The target is a CULT domain-containing protein from Gammaproteobacteria.

Target sequence: MSLKASLENTTIQNFDNPRIESFPQLIESLDHSPLKSQRELLYCKSCWQAIATENDIIQVNNSHDHNVCNPDGLWFHIGCFRLALGCHLVGKPSQHHSWFPSFYWQHSLCSYCHNHLGWYFESGNQDHFFALILDKISEDYE

Starting antibody Fv, numbered sequentially along each chain: VH: QVQLVQSGAEVRKPGASVKVSCKASGDISSNDGISWVRQAPGQGLEWMGWIVLSNGWPAYAQKFQGRVTITADESTSTAYMELSSLRSEDTAIYYCARMSGPPRGFDSWGKGTLVTVSS VL: DIQMTQSPSTLSASIGDRVTITCRASEGIFDILAWYQQKPGKAPKLLIYKASKLQSGAPSRFSGSGSGTDFTLTISSLQPDDFATYYCQQNYINPLTFGGGTKLEIK

The predicted pose of the binder on its target:
């Protein structure tokens, strides 16, 4: 990474997260309708491995989805999930440039094809969730 | 169509290791997985693990973790399964099977490799 | 691990019969289930994937149904070629697991 790209990424990151870093993280489950009895699978778009279910959707800081930017200036549209059983976690937990203060993260890969699907976040008090890159998963098989 | 050609039958003594090969040819993609499934005489089918040819990352059933090693050679489209510390109950037919993604199941199978473990 | 329980373990039937084989998963697997046919001395052959989708080349008399935990394989009119052992398999969560098999025998 160039020094210029790193400084620009830091600035973009701070623009995205200044208030979030100052607040506790709020994690809430969503259960919208008793008439909706069917849970749908979400698949890896690359290999169709089952990754998560719609019943796994949660809110973090009052939103399921977030637009976040990494230090390299890459933007991700992520969705938050309680579970992603089709993912494989890689790397040691890290707090560096965490979008969610007090949470350590690991990369979350598809357990079959190893495509990078997002991140697993865990705090010291056992709060946890997956942040999945929404344009890499699909509710429609094929 | 995909063809899977396995190596020939093996006889081993307890405590030894065996390595079985599976060469894929035909309409195979680098994103296809090769699984290993065994069947003891008169018994059902047991999944041992897989490897995806393009990334070389194996996954193992916990039962075999530590005894099984699954590898692949992308240049020859060949997968290998090595089972160590063999016991008589490891006597089985060992199949390789291809899937293009987990929901598709195992749509192509090798003919199987008989491994006999006897003292 | 998800356990797959097939029933019956053995089934006797006549040519032309409608045959139903069941498979139950110990946990929900949605529709990520496959059915295989195996004849003595041969490798298994895929018949049905994703619970109800007929594999290319499989005879149309085979059909599958179910989701969640309860699944069935149906042969609408049994043919001589159908006497074999049938296995279900979940492909949802590792380890991938098979049912114990159903041996279909001539009556």
């Amino acid at each position: 990474m160039s020094l210029k790209a790193s400084l620009e990424n830091t600035t973009i990151q701070n623009f995205d997260n200044p208030r979030i870093e100052s607040f506790p993280q709020l994690i809430e489950s969503l259960d919208h309708s008793p008439l909706k009895s069917q849970r749908e699978l979400l698949y890896c778009k690359s290999c169709w491995q089952a990754i998560a279910t719609e019943n796994d959707i949660i809110q973090v800081n009052n939103s399921h989805d977030h637009n976040v930017c990494n230090p390299d200036g890459l933007w991700f549209h992520i969705g938050c999930f309680r579970l992603a059983l089709g993912c494989h976690l890689v790397g040691k937990p890290s707090q560096h440039h965490s979008w969610f203060p007090s949470f350590y993260w690991q990369h979350s890969l598809c357990s079959y094809c190893h495509n990078h699907l997002g991140w697993y976040f865990e705090s010291g008090n056992q709060d946890h969730f997956f942040a999945l890159i929404l344009d890499k998963i699909s509710e429609d098989y094929e | 169509q995909v063809q899977l050609v396995q190596s020939g039958a093996e006889v081993r003594k307890p405590g030894a290791s065996v390595k079985v090969s599976c060469k894929a040819s035909g309409d195979i993609s680098s994103n296809d997985g090769i699984s290993w499934v065994r069947q003891a005489p008169g018994q059902g089918l047991e999944w041992m693990g897989w490897i995806v040819l393009s990334n070389g990352w194996p996954a193992y059933a916990q039962k075999f973790q530590g005894r099984v090693t699954i590898t692949a050679d992308e240049s020859t489209s060949t997968a290998y399964m090595e089972l160590s510390s063999l016991r008589s109950e490891d006597t089985a037919i060992y199949y390789c099977a291809r899937m293009s993604g987990p929901p598709r199941g195992f749509d192509s199978w090798g003919k199987g490799t008989l491994v006999t473990v006897s003292s | 691990d998800i356990q797959m329980t097939q029933s019956p373990s053995t089934l006797s039937a006549s040519i032309g019969d409608r045959v139903t084989i069941t498979c139950r998963a110990s946990e929900g697997i949605f529709d990520i289930l496959a059915w295989y046919q195996q004849k003595p001395g041969k490798a298994p052959k895929l018949l049905i994937y994703k619970a109800s989708k007929l594999q290319s080349g499989a005879p149309s008399r085979f059909s599958g149904s179910g989701s969640g935990t309860d699944f069935t394989l149906t042969i609408s009119s049994l043919q001589p070629d159908d006497f074999a052992t049938y296995y279900c398999q979940q492909n949802y969560i590792n380890p991938l697991t098979f049912g114990g098999g159903t041996k279909l025998e001539i009556k």

Every structure and every shift in binding described here comes from computation, not measurement.

## Round 1

Q: What does heavy-chain W50S, in CDR-H2, do to the starting design?

A: It is predicted to destabilize the complex. The tryptophan rests against target Y112, whereas serine makes no lasting contact, probably for lack of reach. Elsewhere, light-chain K50 loses its hydrogen bond to target Y43, and light-chain Y92 gains a backbone hydrogen bond with target Q49. The starting design remains the parent, the best so far.

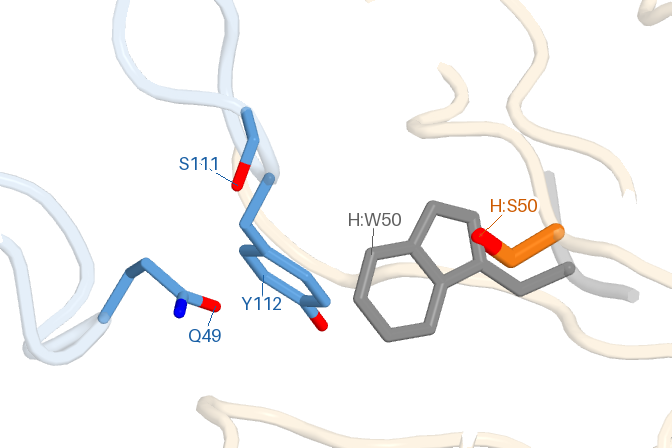
Heavy-chain W50S near target Q49, S111 and Y112, with the old side chain gray, the new one orange and target residues blue. The close-ups each come from a single predicted structure, whose polar contacts are dashed; some don't hold up in repeat predictions, and the text doesn't count them.

## Round 2

Q: How does heavy-chain G33M, in CDR-H1, fare?

A: Predicted affinity is far lower. The glycine makes a backbone hydrogen bond with target Y112, and with methionine the antibody cannot be placed reliably. So close an approach may leave little room for a side chain.

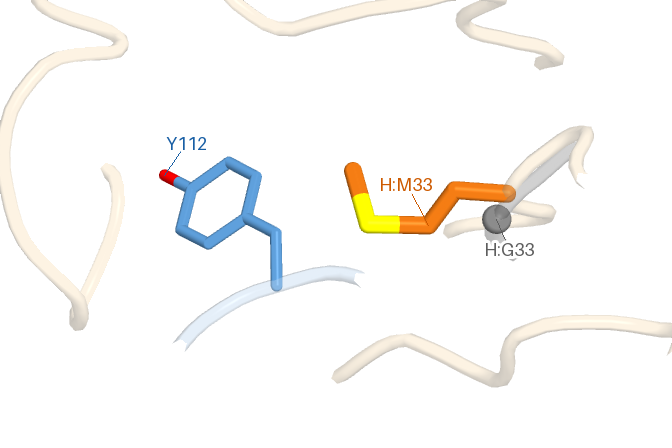
Heavy-chain G33M beside target Y112.

## Round 3

Q: What follows from light-chain D31N, which removes a charge from CDR-L1?

A: The variant scores below the parent. Aspartate only grazes target Y43, and asparagine has no consistent contact. As in round 1, the light-chain K50 bond to target Y43 disappears and the light-chain Y92 bond to target Q49 appears. The negative charge may help position that lysine.

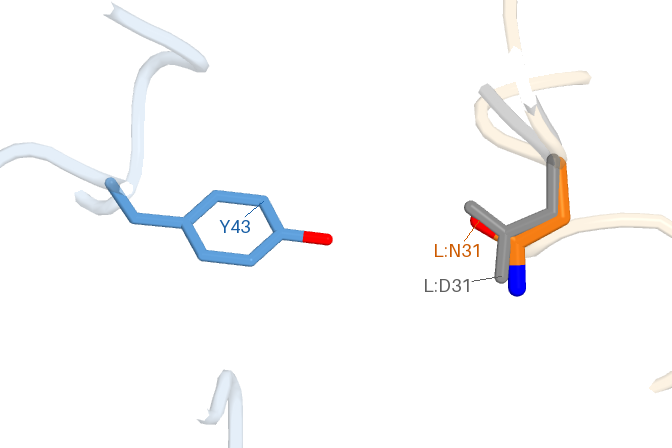
Light-chain D31N near target Y43.

## Round 4

Q: What happens with heavy-chain W57Y, in CDR-H2?

A: This is a better predicted binder, and it becomes the parent. Both rings lie against target H114, and light-chain F30 now also reaches target E40. A smaller aromatic ring may fit more comfortably by the histidine, though the contacts do not settle the cause.

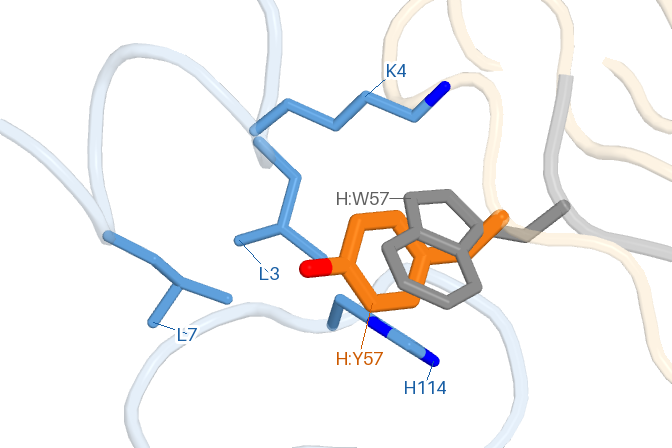
Heavy-chain W57Y with target L3, K4, L7 and H114.

## Round 5

Q: How does CDR-H3 respond to heavy-chain P102F?

A: The change is predicted to destabilize the complex severely. Proline nestles against target Q49 and Y112, while the phenylalanine variant has no dependable binding arrangement. Proline is compact and restricts the backbone, so its replacement could both crowd the site and loosen the loop.

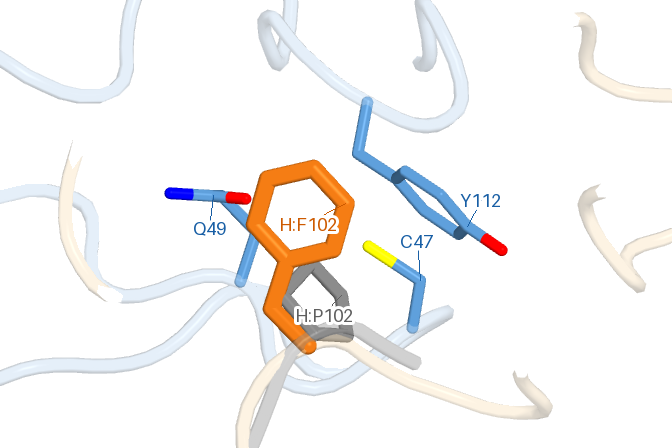
Heavy-chain P102F laid onto the parent's pose, with target C47, Q49 and Y112.

## Round 6

Q: Where does heavy-chain S54V, in CDR-H2, leave the design?

A: Its predicted affinity is lower than the parent's. Neither residue keeps in touch with the target, so contacts do not explain the drop. Branched, nonpolar valine may suit the loop less well than serine.

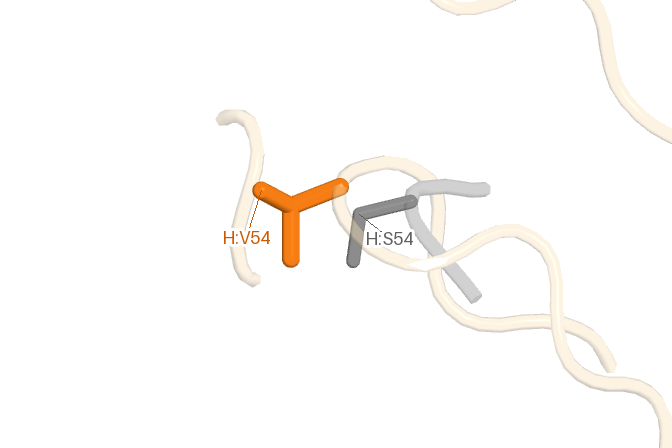
Heavy-chain S54V, with no target residue close enough to draw.

## Round 7

Q: What comes of light-chain F30D + Y92E, in CDR-L1 and CDR-L3?

A: The pair scores far below the parent. F30 covers target E40, L41 and T53, and Y92 meets target L41 and A50. With two acids in their place, the modelled pose becomes uncertain. Carboxylates are likely poor partners for leucine and alanine, but this round cannot separate the two changes.

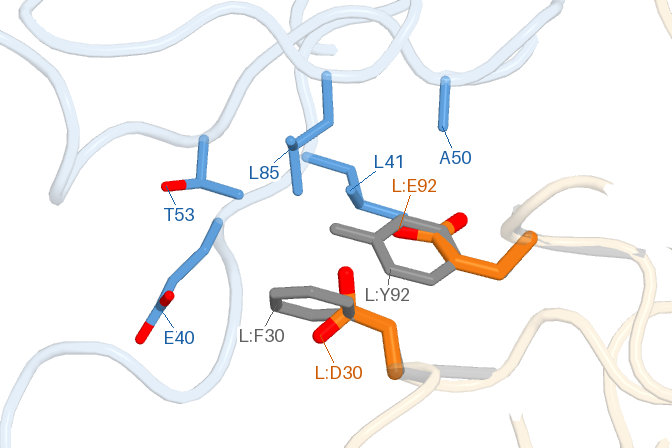
Light-chain F30D + Y92E laid onto the parent's pose, with target E40, L41, A50 and T53.

## Round 8

Q: What is the effect of heavy-chain S54N + G101F, in CDR-H2 and CDR-H3?

A: The result is a much poorer predicted binder, with no trustworthy pose. In the parent, S54 stays clear of the target and G101 brushes target C47 and Y112. A phenyl ring might not fit where glycine sits, although the asparagine could also contribute.

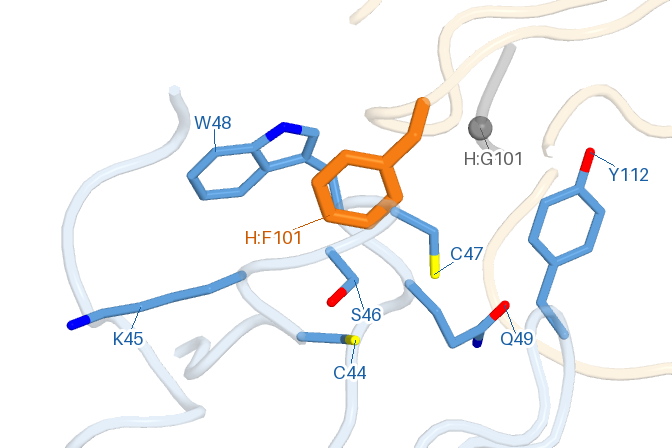
Heavy-chain G101F laid onto the parent's pose, with target C47, W48, Q49 and Y112.

## Round 9

Q: How does heavy-chain M99I, in CDR-H3, compare with the parent?

A: It scores below it. Isoleucine keeps both the backbone hydrogen bond and the packing with target Y112, while light-chain F30 loses touch with target E40. The local contacts offer no explanation, but flexible methionine may mould to the tyrosine better than a branched side chain.

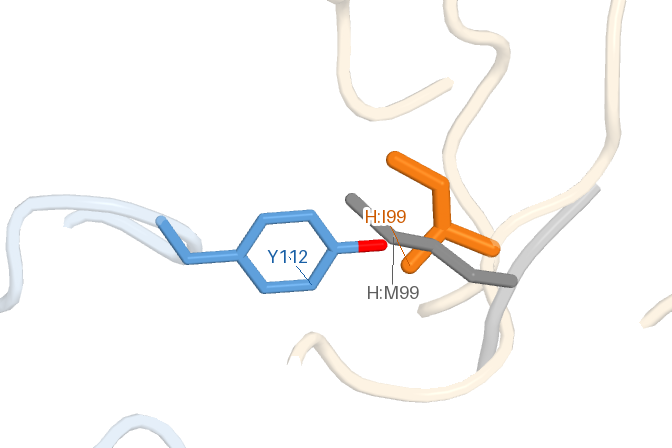
Heavy-chain M99I beside target Y112.

## Round 10

Q: What does heavy-chain Y57G do in CDR-H2?

A: Predicted affinity falls sharply. Tyrosine presents a broad face to target H114, which glycine hardly reaches. Together with round 4, this suggests that the ring provides valuable packing, even though the largest ring is not the most favorable.

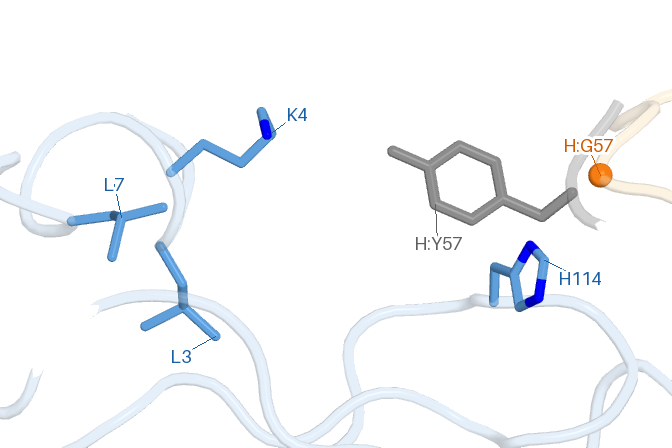
Heavy-chain Y57G with target L3, K4, L7 and H114.

## Round 11

Q: How does light-chain F30D behave on its own?

A: It is predicted to destabilize the complex greatly. The ring that meets target E40, L41 and T53 is gone, and no reliable pose emerges. Aspartate probably gives up nonpolar packing while bringing a like charge near E40. This change alone suffices for a large loss, leaving the effect of light-chain Y92E in round 7 unknown.

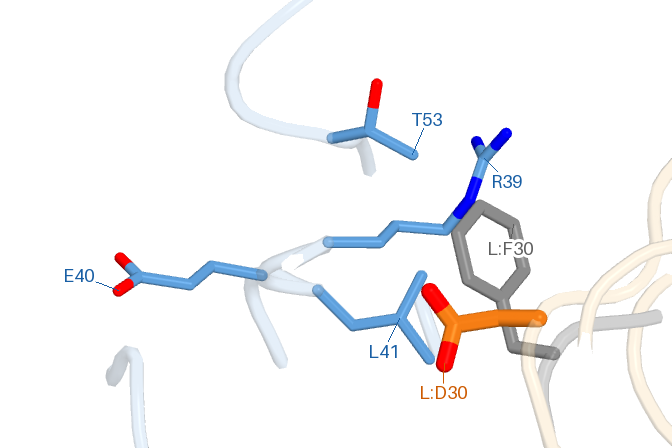
Light-chain F30D with target R39, E40, L41 and T53.

## Round 12

Q: What results from heavy-chain W50S + M99R, in CDR-H2 and CDR-H3?

A: The variant is a poorer predicted binder. Both original residues press on target Y112. Serine loses that contact, and arginine only skims the tyrosine, without methionine's backbone hydrogen bond. Heavy-chain N31 gains hydrogen bonds with target S46 and Y112 and packs against target C47, apparently too little to compensate. W50S is already unfavorable alone, so the arginine's share is unclear.

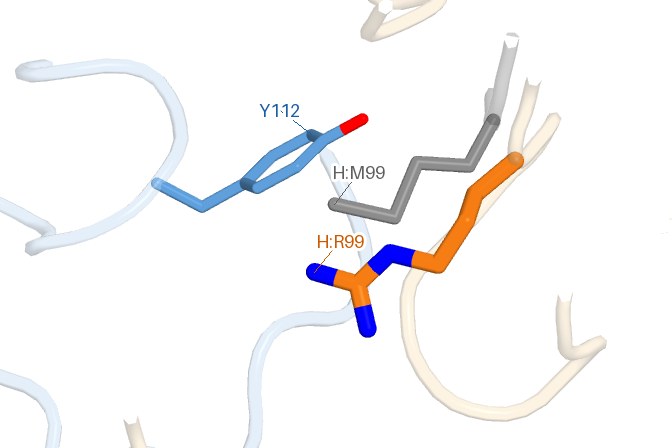
Heavy-chain M99R beside target Y112.

## Round 13

Q: What about heavy-chain Y57F, which removes a hydroxyl from CDR-H2?

A: Predicted affinity is essentially unchanged, and the parent keeps its tyrosine. Phenylalanine lies against target H114 too, suggesting that the six-membered ring does the work and the hydroxyl adds little.

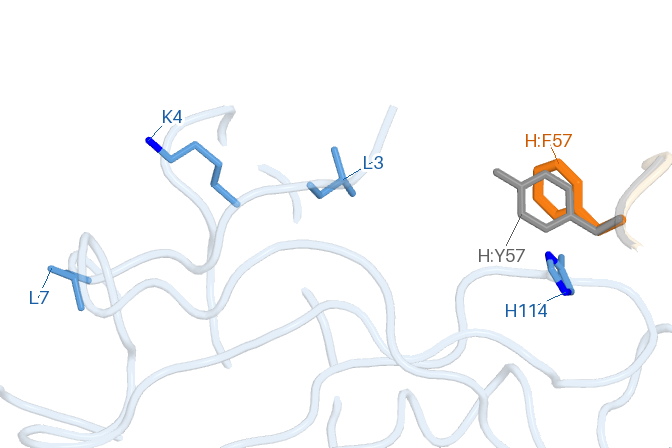
Heavy-chain Y57F with target L3, K4, L7 and H114.

## Round 14

Q: How does the design take heavy-chain N55T + P103F, in CDR-H2 and CDR-H3?

A: It scores far below the parent, and its placement is uncertain. N55 hydrogen-bonds to the backbone of target C113 and touches target H114, while P103 sits against target W48 and Y141. Threonine may be too short for that bond, or phenylalanine too bulky beside those rings. Neither change is tested alone.

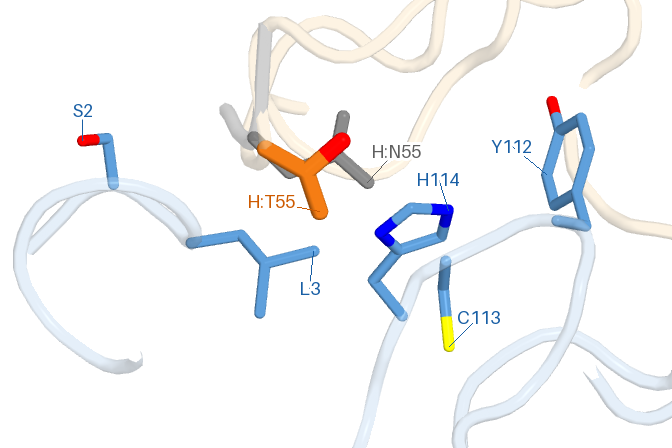
Heavy-chain N55T laid onto the parent's pose, with target Y112, C113 and H114.

## Round 15

Q: What do heavy-chain G33S + light-chain F30L, one in each CDR1, do together?

A: They are predicted to destabilize the complex strongly, leaving no convincing pose. Serine adds bulk where glycine bonds to target Y112, and leucine replaces the flat ring over target E40, L41 and T53. Both changes are milder than those in rounds 2 and 11, yet either or both could be responsible.

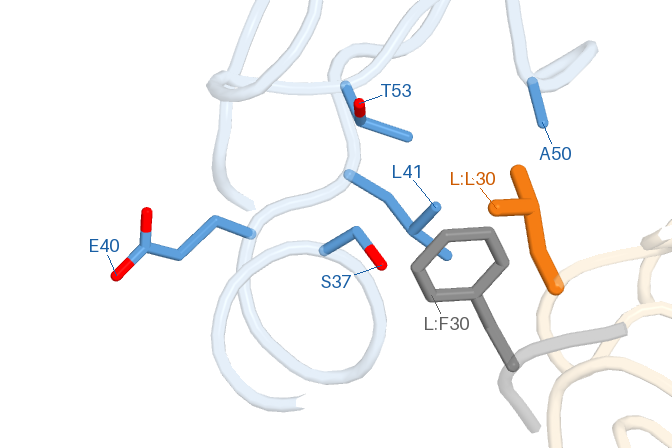
Light-chain F30L with target E40, L41, A50 and T53.

## Round 16

Q: What is the outcome of heavy-chain R104K, which keeps a positive charge in CDR-H3?

A: The variant has lower predicted affinity. Arginine makes only glancing contact with target Y141 and E142, whereas lysine packs against Y141. That closer contact does not account for the loss; arginine's broader hydrogen-bonding group may help support the loop.

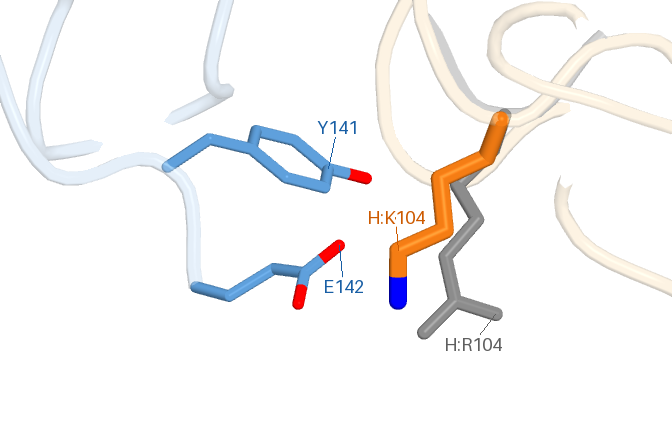
Heavy-chain R104K near target Y141 and E142.

## Round 17

Q: What happens with heavy-chain D32E + S100L, in CDR-H1 and CDR-H3?

A: The pair is predicted to stabilize the complex and is carried forward. Before and after, position 32 only brushes target Y112, and position 100 only brushes target C47 and Y112. However, heavy-chain N31 gains a hydrogen bond to the backbone of target S46 and a backbone hydrogen bond with target Y112, while light-chain F30 loses target E40. The benefit may come indirectly from repositioning CDR-H1, and neither change can be credited alone.

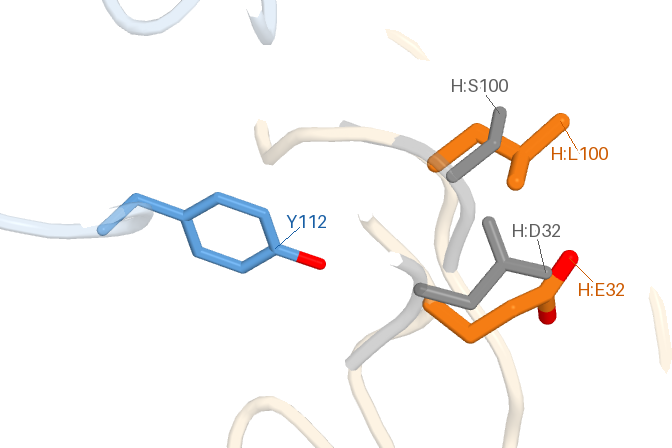
Heavy-chain D32E + S100L near target Y112.

## What the target asks of a binder

The best design carries heavy-chain D32E + W57Y + S100L. It is a better predicted binder than the starting antibody, and its interface is modelled with confidence.

Final sequence: VH: QVQLVQSGAEVRKPGASVKVSCKASGDISSNEGISWVRQAPGQGLEWMGWIVLSNGYPAYAQKFQGRVTITADESTSTAYMELSSLRSEDTAIYYCARMLGPPRGFDSWGKGTLVTVSS VL: DIQMTQSPSTLSASIGDRVTITCRASEGIFDILAWYQQKPGKAPKLLIYKASKLQSGAPSRFSGSGSGTDFTLTISSLQPDDFATYYCQQNYINPLTFGGGTKLEIK

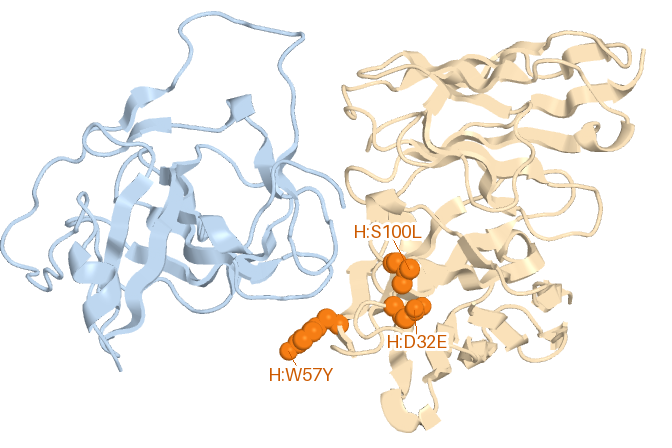
The final complex, with the target pale blue, the binder pale orange and side chains that differ from the start as orange spheres.

The predictions favor surrounding target Y112. Heavy-chain W50, V52, M99 and P102 pack against it, while heavy-chain N31, G33, N55 and M99 form hydrogen bonds involving backbone atoms. On the heavy chain, the preferred choices are a large aromatic at 50, glycine at 33, methionine at 99 and proline at 102. Target H114 is best matched by tyrosine or phenylalanine at heavy-chain 57.

On the light chain, the models favor phenylalanine at 30 against target L41 and T53, and aspartate at 31. Light-chain I32, K50 and Y92 and heavy-chain P103 also carry the interface, though their individual preferences remain untested.

The predictions argue against bulk at heavy-chain 33 or 102, stripping the rings from heavy-chain 50 or 57, and an acid at light-chain 30. Even modest changes at the margins, such as heavy-chain S54V and R104K, lower predicted affinity, so a position with little target contact should not be assumed free to vary.